Tuning a nanobody against phosphoribosyl-AMP cyclohydrolase

A lone lysine stands out among the aliphatic side chains, glycines, glutamines and acids of one surface patch on phosphoribosyl-AMP cyclohydrolase from Hyphomicrobiales. That enzyme is our target, and the binder is a nanobody. All structures and outcomes here come from comparing computed models, and none has been measured.

Target sequence: MTETIETTRSFEPRFSPDGLIPAIVTDRRTGDVLMFAYMNKEALDETIASGIAHFWSRSRGKLWKKGEESGNLLQVADIRTDCDQDVVWLAADVQGDGVACHTGARSCFYRRVVQRPSGEPALEFADLPSPKETSK

Starting nanobody: QVQLQESGGGLVQAGGSLRLSCAASGSISSIKAFDWDRQAPGKQRELVATILSDGDTYYADSVKGRFTISRDNAKNTVYLQMNSLKPEDTAVYYCNALAPGEYSLFARYWGQGTQVTVSS

Backbone model:
């Protein structure tokens, strides 16, 4: 009898060799993607324990509690994992000013890849609309 | 399941102070966090303060330095000390707790709310 990663009922998150798992964050109300970051085991455990999103800062080598200084905390309402348990998906409510990006944008995905008249790819600023504007 | 009961709301002059209380009962050992939220008429509910099970606290910018959340583990009670109150602090204040639900990692349990009115 062989249980696979896709059929098990055990939560067995698959961290990379560097001890990291990618985390996708969406706005719970709209489904919009807000940001992408990495968690180590400590960050995932703290997120589950507190209900506040924690990540691992690869550049600073330390635990990062999202929104700690700005007050724009991500309160986690649900956690899902993908079929082979090597990504987690956080559905979250953004607190404070309602912005998830340090740049002041609602989403860190505030630029679209577009094509210039010359044919090469370029960026256009196009932040995602506020949930208040989309939920009327 | 968790039951919460707020008290301590009322009418106060601008610049004054109030202390709100939230008594918790039921399955309290599973509580991950307590929050105070508030909702003014015609506005969305907003997070005011959070205290985690490890004692870490967080505050909305609009109340930082004026409000203090704390807990008394012996009484299973969470407090919100509100100083230097302003008319814009007028709202219904809700205590709520984050704990596992029957089939979920996260469920929120809410009190009935207590009115705070700050007169100019």
């Amino acid at each position: 009898m062989t249980e696979t990663i896709e059929t098990t009922r055990s939560f067995e998150p698959r961290f990379s060799p560097d001890g990291l798992i990618p985390a996708i964050v969406t706005d719970r109300r709209t489904g919009d993607v807000l940001m992408f970051a990495y968690m180590n085991k400590e960050a995932l455990d703290e997120t589950i324990a507190s209900g506040i999103a924690h990540f691992w800062s690869r550049s600073r080598g330390k635990l990062w509690k999202k929104g700690e200084e700005s007050g724009n905390l991500l309160q986690v309402a649900d956690i899902r994992t993908d079929c082979d348990q090597d990504v987690v998906w956080l559905a979250a409510d953004v607190q404070g000013d309602g912005v998830a990006c340090h740049t002041g944008a609602r989403s860190c995905f505030y630029r679209r890849v577009v094509q210039r008249p010359s044919g090469e790819p370029a960026l256009e600023f196009a932040d995602l609309p506020s949930p208040k504007e989309t939920s009327k | 399941q968790v039951q919460l009961q707020e008290s301590g709301g009322g009418l106060v002059q601008a610049g004054g102070s109030l202390r709100l209380s939230c008594a918790a009962s039921g399955s309290i050992s599973s509580i991950k966090a307590f929050d105070w939220d508030r909702q003014a008429p015609g506005k969305q509910r907003e997070l005011v303060a959070t205290i985690l099970s490890d004692g870490d606290t967080y505050y909305a910018d609009s109340v930082k330095g004026r409000f203090t959340i704390s807990r008394d583990n012996a009484k299973n009670t969470v407090y919100l000390q509100m100083n230097s109150l302003k008319p814009e602090d007028t709202a219904v204040y809700y205590c709520n707790a984050l704990a596992p639900g029957e089939y979920s990692l996260f469920a929120r349990y809410w009190g009935q709310g207590t009115q705070v009115t700050v007169s100019s």

Residues are numbered sequentially along each chain, not by an antibody scheme. The target's lysine, Lys65, starts with a salt bridge to Asp56 and a hydrogen bond to Tyr58, both in the binder's CDR2. In CDR1, Lys32 reaches the backbone of target Ile48, and Asp35 hydrogen-bonds to target Gln75. In CDR3, Phe106 lies against target Ile48, Gly51, Val76, Ala77 and Ile79. Each mutant is built on the best design so far, the incumbent, and compared with it.

Here's the takeaway for A33E: predicted binding deteriorates sharply. Ala33 in CDR1 only grazes target Ser50, and with glutamate in its place the nanobody cannot be positioned reliably. A carboxylate is costly to strip of water, and it may find nothing here to repay that cost. The starting design remains the incumbent.

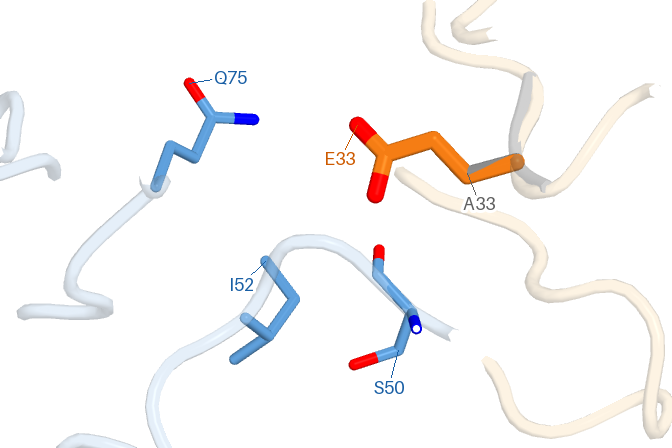
A33E, overlaid on the earlier pose, with the old side chain in gray, the new one in orange, and target Ser50, Ile52 and Gln75 in blue. Dashes in these pictures mark polar contacts in a single prediction; the discussion ignores those that don't recur across predictions.

Relative to the incumbent, P100I makes the modelled interaction much weaker. Pro100 in CDR3 has no consistent contact with the target, so contacts do not explain why the mutant lacks a dependable pose. Proline restricts the backbone and may help shape the loop that carries Phe106. It stays.

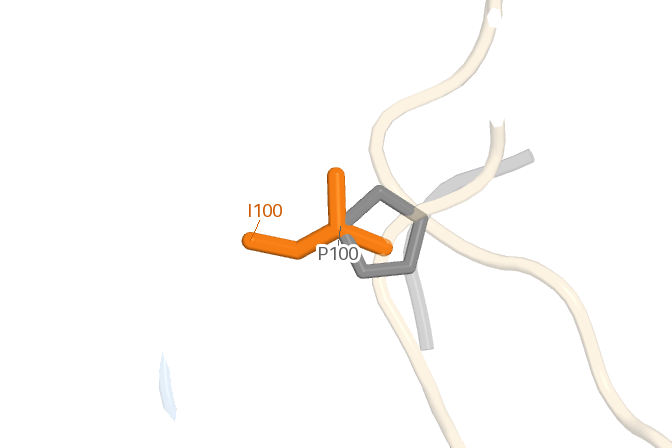
P100I, with no target residue near enough to draw.

Against the incumbent, I28T/K32R/A33I wins on predicted affinity. All three substitutions lie in CDR1, where position 28 makes no lasting contact before or after. Arg32 shifts the backbone hydrogen bond from target Ile48 to Ala49 and rests against Ala49 and Ser50. Ile33 reaches target Ile52 and Gln75, which alanine did not.

Elsewhere, binder Asp54 gains a salt bridge to target Lys65, and binder Arg108 a hydrogen bond to target Gln75. Binder Tyr58 gives up its hydrogen bond to the lysine and picks up contact with target Gly71. Fuller packing is a plausible reason for the gain, but no single substitution can take the credit. All three are carried forward.

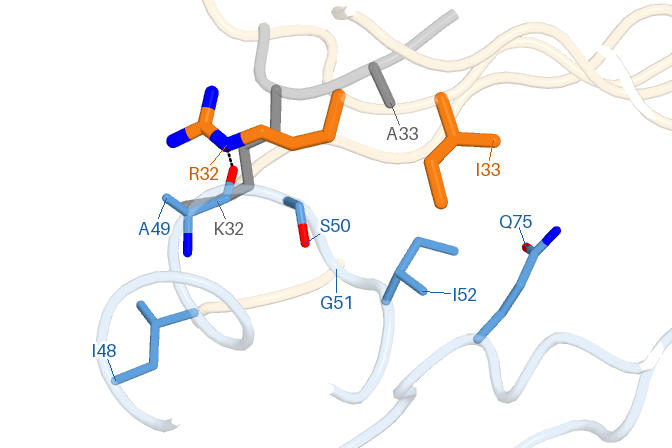
K32R and A33I beside target Ile48, Ala49, Ser50, Gly51, Ile52 and Gln75.

For Y58R, the takeaway is that computed binding deteriorates. The Tyr58 ring in CDR2 lies across target Glu68, Gly71 and Leu73. Arginine keeps only Glu68, and despite their opposite charges it bonds to that residue's backbone without forming a salt bridge. The new hydrogen bond apparently cannot replace the ring's broader packing, and tyrosine is retained.

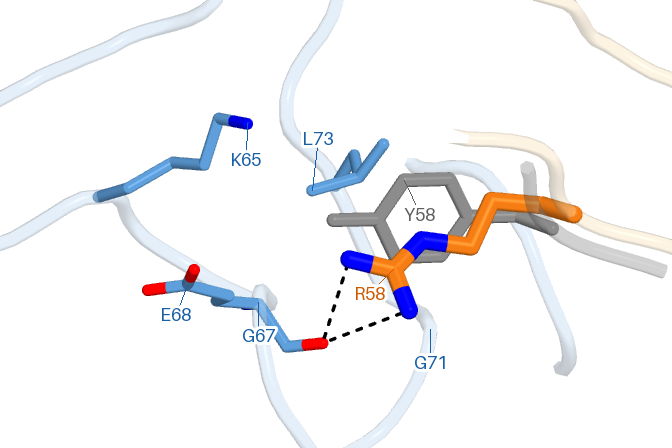
Y58R near target Lys65, Glu68, Gly71 and Leu73.

Compared with the incumbent, R32T/D35Q/Y58D makes the predicted interaction far weaker. It alters three binder contacts at once: Arg32 with the backbone of target Ala49, Asp35 with target Gln75, and Tyr58 with the loop around target Gly71. No trustworthy pose emerges. An aspartate near target Glu68 could be repelled, though the blame cannot be divided. The mutant is dropped.

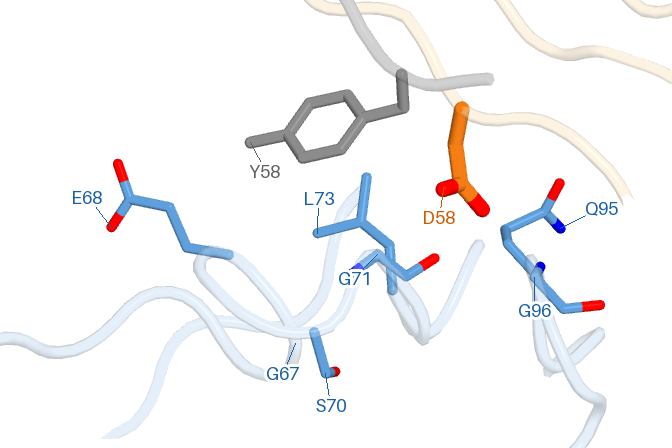
Y58D among target Glu68, Gly71, Leu73 and Gln95.

The D56H/F106W/R108N mutant loses heavily to the incumbent on expected affinity. Beforehand, binder Asp56 pairs with target Lys65, Phe106 covers the nonpolar patch around target Val76, and Arg108 bonds to target Gln75. Afterward, the nanobody's placement is uncertain. Tryptophan may be too bulky, or the polar contacts may be missed. None of these substitutions is kept.

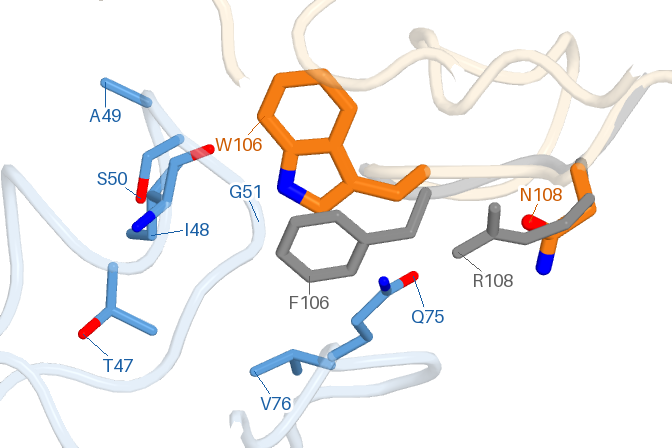
F106W and R108N, overlaid on the earlier pose, near target Ile48, Gly51, Gln75 and Val76.

The takeaway for F106H is that predicted binding deteriorates severely. This time the CDR3 phenylalanine changes alone, and that suffices to leave the complex without a convincing arrangement. Histidine is also a flat ring, but smaller and more polar, probably a poor match for the hydrocarbon side chains of target Ile48, Val76 and Ile79. Phe106 stays.

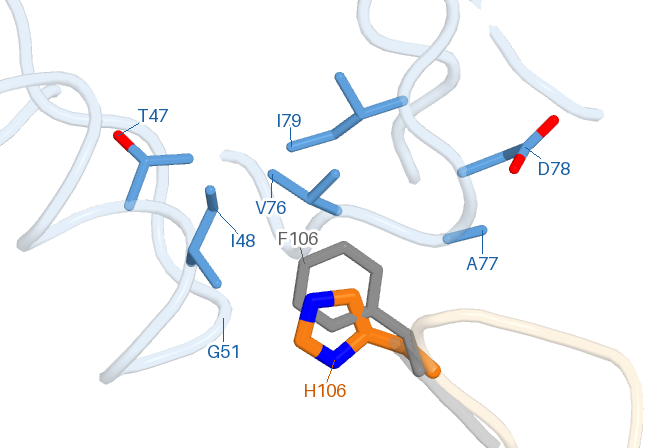
F106H, overlaid on the earlier pose, with target Ile48, Gly51, Val76, Ala77 and Ile79.

Relative to the incumbent, F34V makes the modelled interaction stronger. Neither residue at this CDR1 position touches the target consistently, so the contacts offer no explanation. Position 34 sits between binder Ile33 and Asp35, and a smaller side chain might let those neighbors settle more favorably. Val34 joins the incumbent.

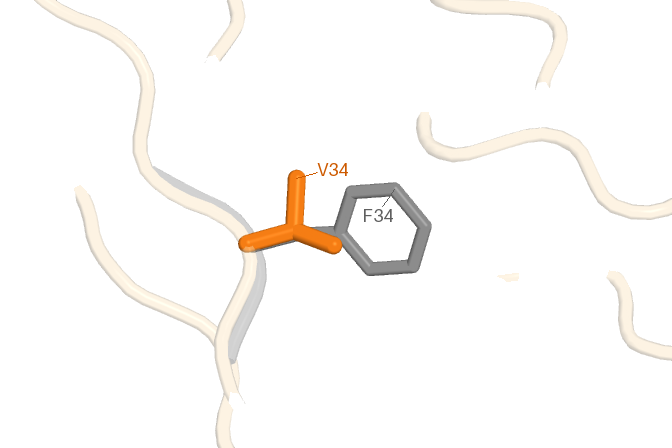
F34V, with no target residue within drawing range.

Against the incumbent, R32Q/L52A/Y58D loses by a wide margin on computed affinity. Binder Arg32 by now bonds to the backbones of both target Ile48 and Ala49, while Leu52 in CDR2 leans on target Ile52 and Leu73. Binder Tyr58 shares that target leucine. Shortening all three side chains likely removes much of this fit, although the mutant's pose is too uncertain to confirm it. The incumbent stands.

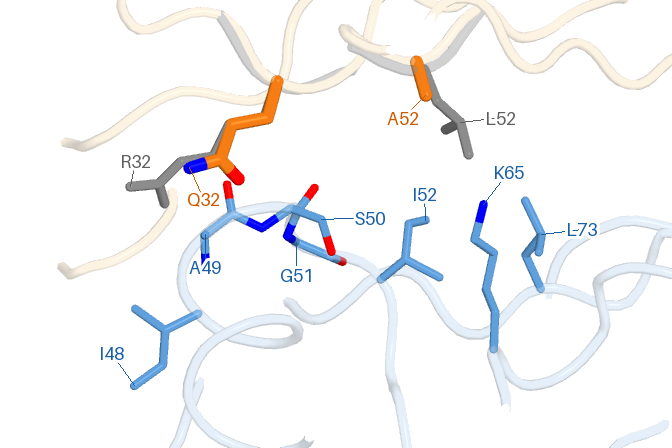
R32Q and L52A, overlaid on the earlier pose, near target Ile48, Ala49, Ile52 and Leu73.

Here's the takeaway for S53R: predicted binding improves. Ser53 in CDR2 has no regular partner, whereas arginine reaches target Ala49, lies against it and hydrogen-bonds to its backbone. Carbonyls at the end of a helix often have room for another donor, which may be why a second arginine suits this spot alongside binder Arg32. Arg53 is carried forward.

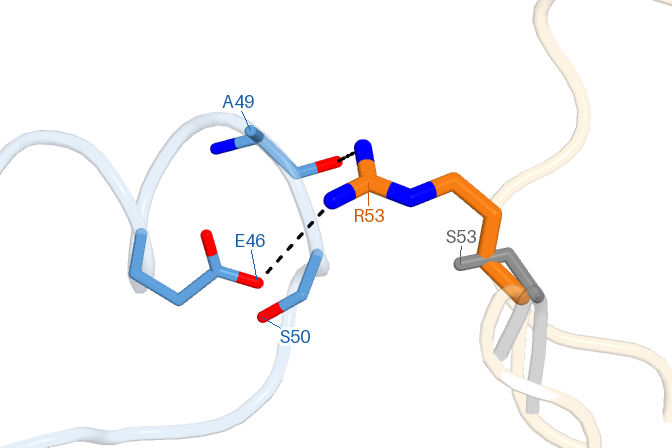
S53R beside target Glu46, Ala49 and Ser50.

Next to the incumbent, D35H/D56E/L105V makes the expected interaction much weaker. Binder Asp35 bonds to target Gln75, Asp56 pairs with target Lys65 while sitting near the like charge of target Glu68, and Leu105 now touches target Ile48. The mutant has no well-defined pose. Two of its substitutions look conservative, but even a one-carbon change in length can matter, so histidine cannot be singled out. All three are discarded.

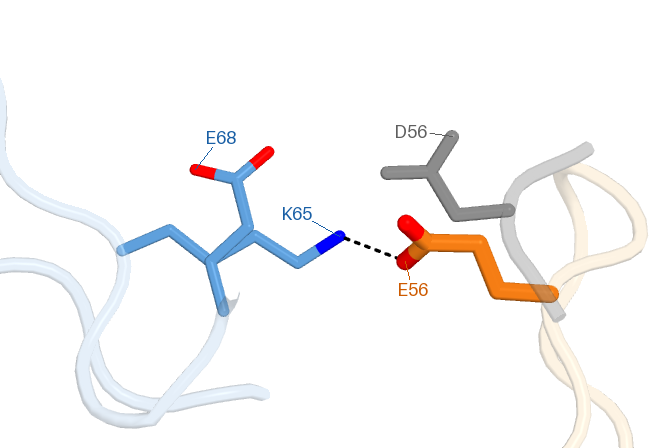
D56E with target Lys65 and Glu68.

On predicted affinity, R32Q/D35N/T50R loses badly to the incumbent. Each original residue makes a polar contact: Arg32 with the end of the target's helix, Asp35 with target Gln75, and Thr50 in CDR2 with target Gln95. The replacements can all form hydrogen bonds too, yet no reliable complex results, suggesting that reach, charge or direction also matters. The incumbent is unchanged.

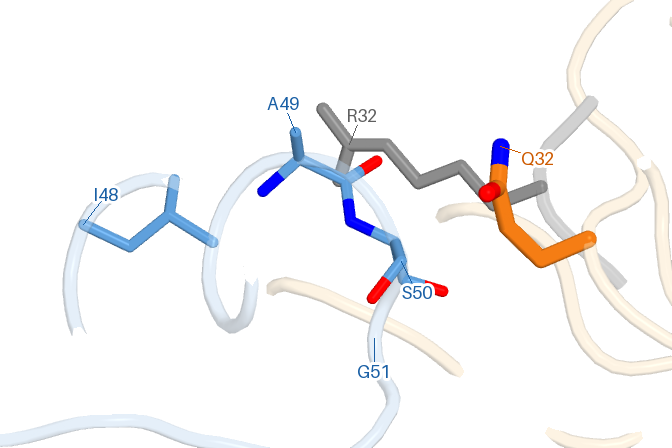
R32Q near target Ile48, Ala49, Ser50 and Gly51.

With Y58W, the takeaway is that modelled binding deteriorates. Tryptophan hydrogen-bonds to the backbone of target Gly71 and touches Gly71, Gln95 and Gly96, but leaves target Glu68 and Leu73. Binder Ile33 also loses contact with target Gly51. Both arginine and tryptophan at position 58 thus gain a backbone bond while giving up Leu73, which suggests that the packing is worth more. Tyr58 is kept.

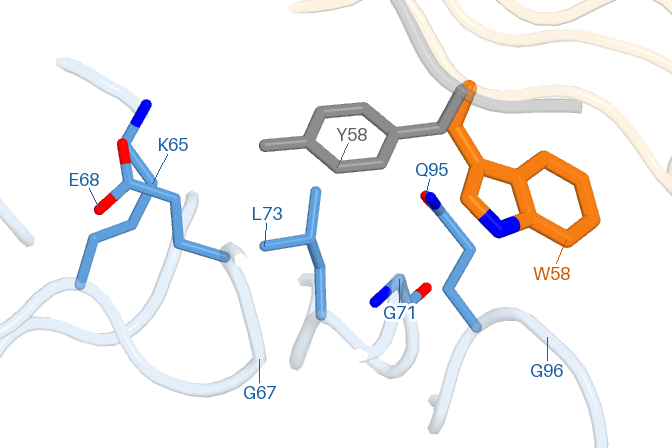
Y58W among target Glu68, Gly71, Leu73, Gln95 and Gly96.

Relative to the incumbent, D35E/L52F/Y58W makes the computed interaction far weaker. All three side chains grow, and the nanobody no longer has a settled position. Because Y58W alone costs less, the other two probably add to the damage: glutamate may overshoot target Gln75, or phenylalanine may crowd target Ile52 and Leu73. The mutant is set aside.

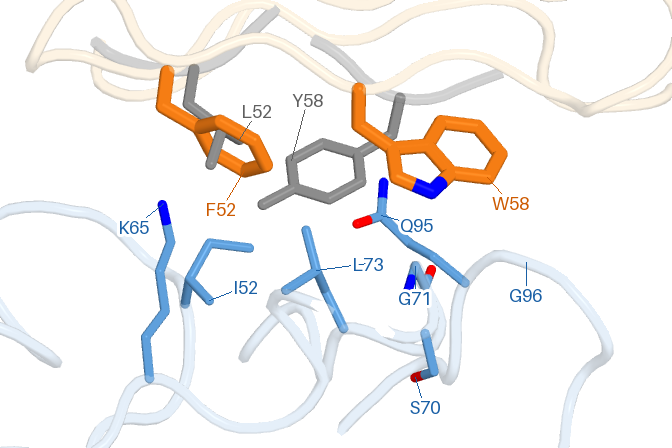
Y58W and L52F near target Ile52, Lys65, Gly71, Leu73 and Gln95.

Against the incumbent, I33M loses heavily on predicted affinity. Methionine touches the same target residues as isoleucine, namely Gly51, Ile52 and Gln75. The losses appear elsewhere, in the hydrogen bonds from binder Asp35 to target Gln75 and from binder Thr50 to target Gln95. A compact, branched side chain may hold the surfaces in a register that the longer, more flexible one disturbs. Ile33 stays.

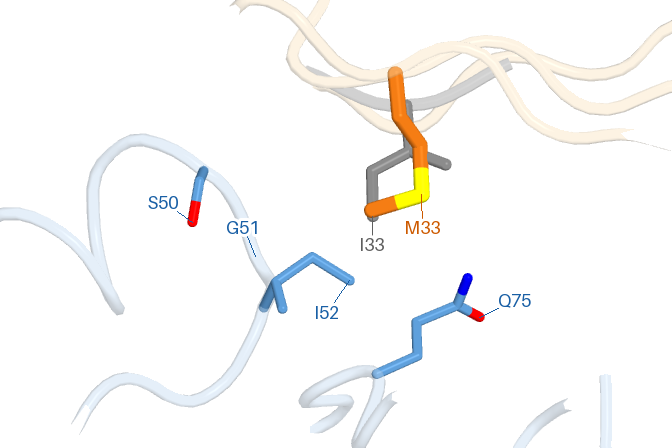
I33M with target Ser50, Gly51, Ile52 and Gln75.

Here's the takeaway for D54E: expected binding deteriorates. Either acid at this CDR2 position forms a salt bridge with target Lys65, but with glutamate, binder Ile33 loses its contact with target Gly51. Accommodating the extra methylene may nudge the nanobody out of its closest fit. Asp54 is retained.

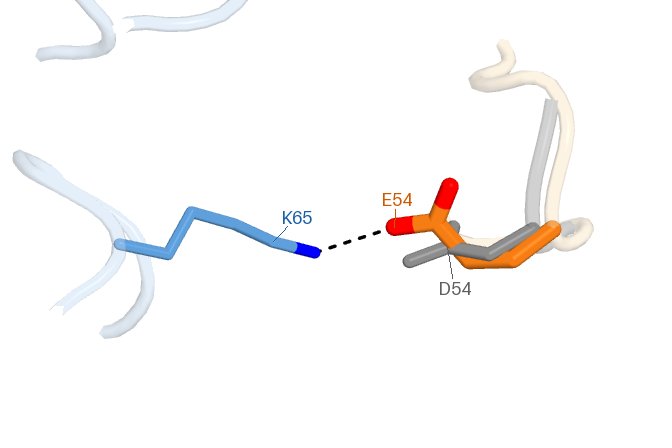
D54E beside target Lys65.

The best design overall carries I28T/K32R/A33I/F34V/S53R. It is predicted to bind far better than the starting nanobody, and its interface is modelled with confidence.

Final nanobody: QVQLQESGGGLVQAGGSLRLSCAASGSTSSIRIVDWDRQAPGKQRELVATILRDGDTYYADSVKGRFTISRDNAKNTVYLQMNSLKPEDTAVYYCNALAPGEYSLFARYWGQGTQVTVSS

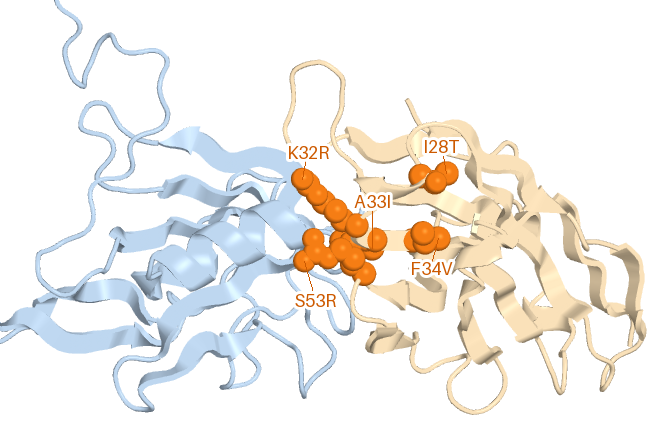
The final complex, with the target in pale blue, the binder in pale orange and the side chains that differ from the start as orange spheres.

For this target, the predictions favor closely fitted nonpolar contacts supported by polar side chains of the proper length. On the binder, that means phenylalanine at 106 for the patch around target Ile48, Val76 and Ile79, and branched aliphatic residues at 33 and 52 against target Ile52. Tyrosine is preferred at 58, spanning target Glu68, Gly71 and Leu73.

Among polar contacts, the models favor arginines at binder positions 32 and 53 for the backbone around target Ala49, and aspartates at 54 and 56 for target Lys65. Binder Asp35 and Arg108 engage target Gln75, and binder Thr50 engages target Gln95. The evidence is most direct at 33, 53, 54, 58 and 106, since the other contact positions tested change only in groups. Away from the contacts, valine at 34 and proline at 100 are preferred.

The predictions argue against glutamate or methionine at 33, a polar ring at 106, a longer acid at 54, and trading the packing of Tyr58 for a backbone hydrogen bond. They favor preserving those fitted contacts while extending an idle side chain, as at position 53, toward target backbone within its reach.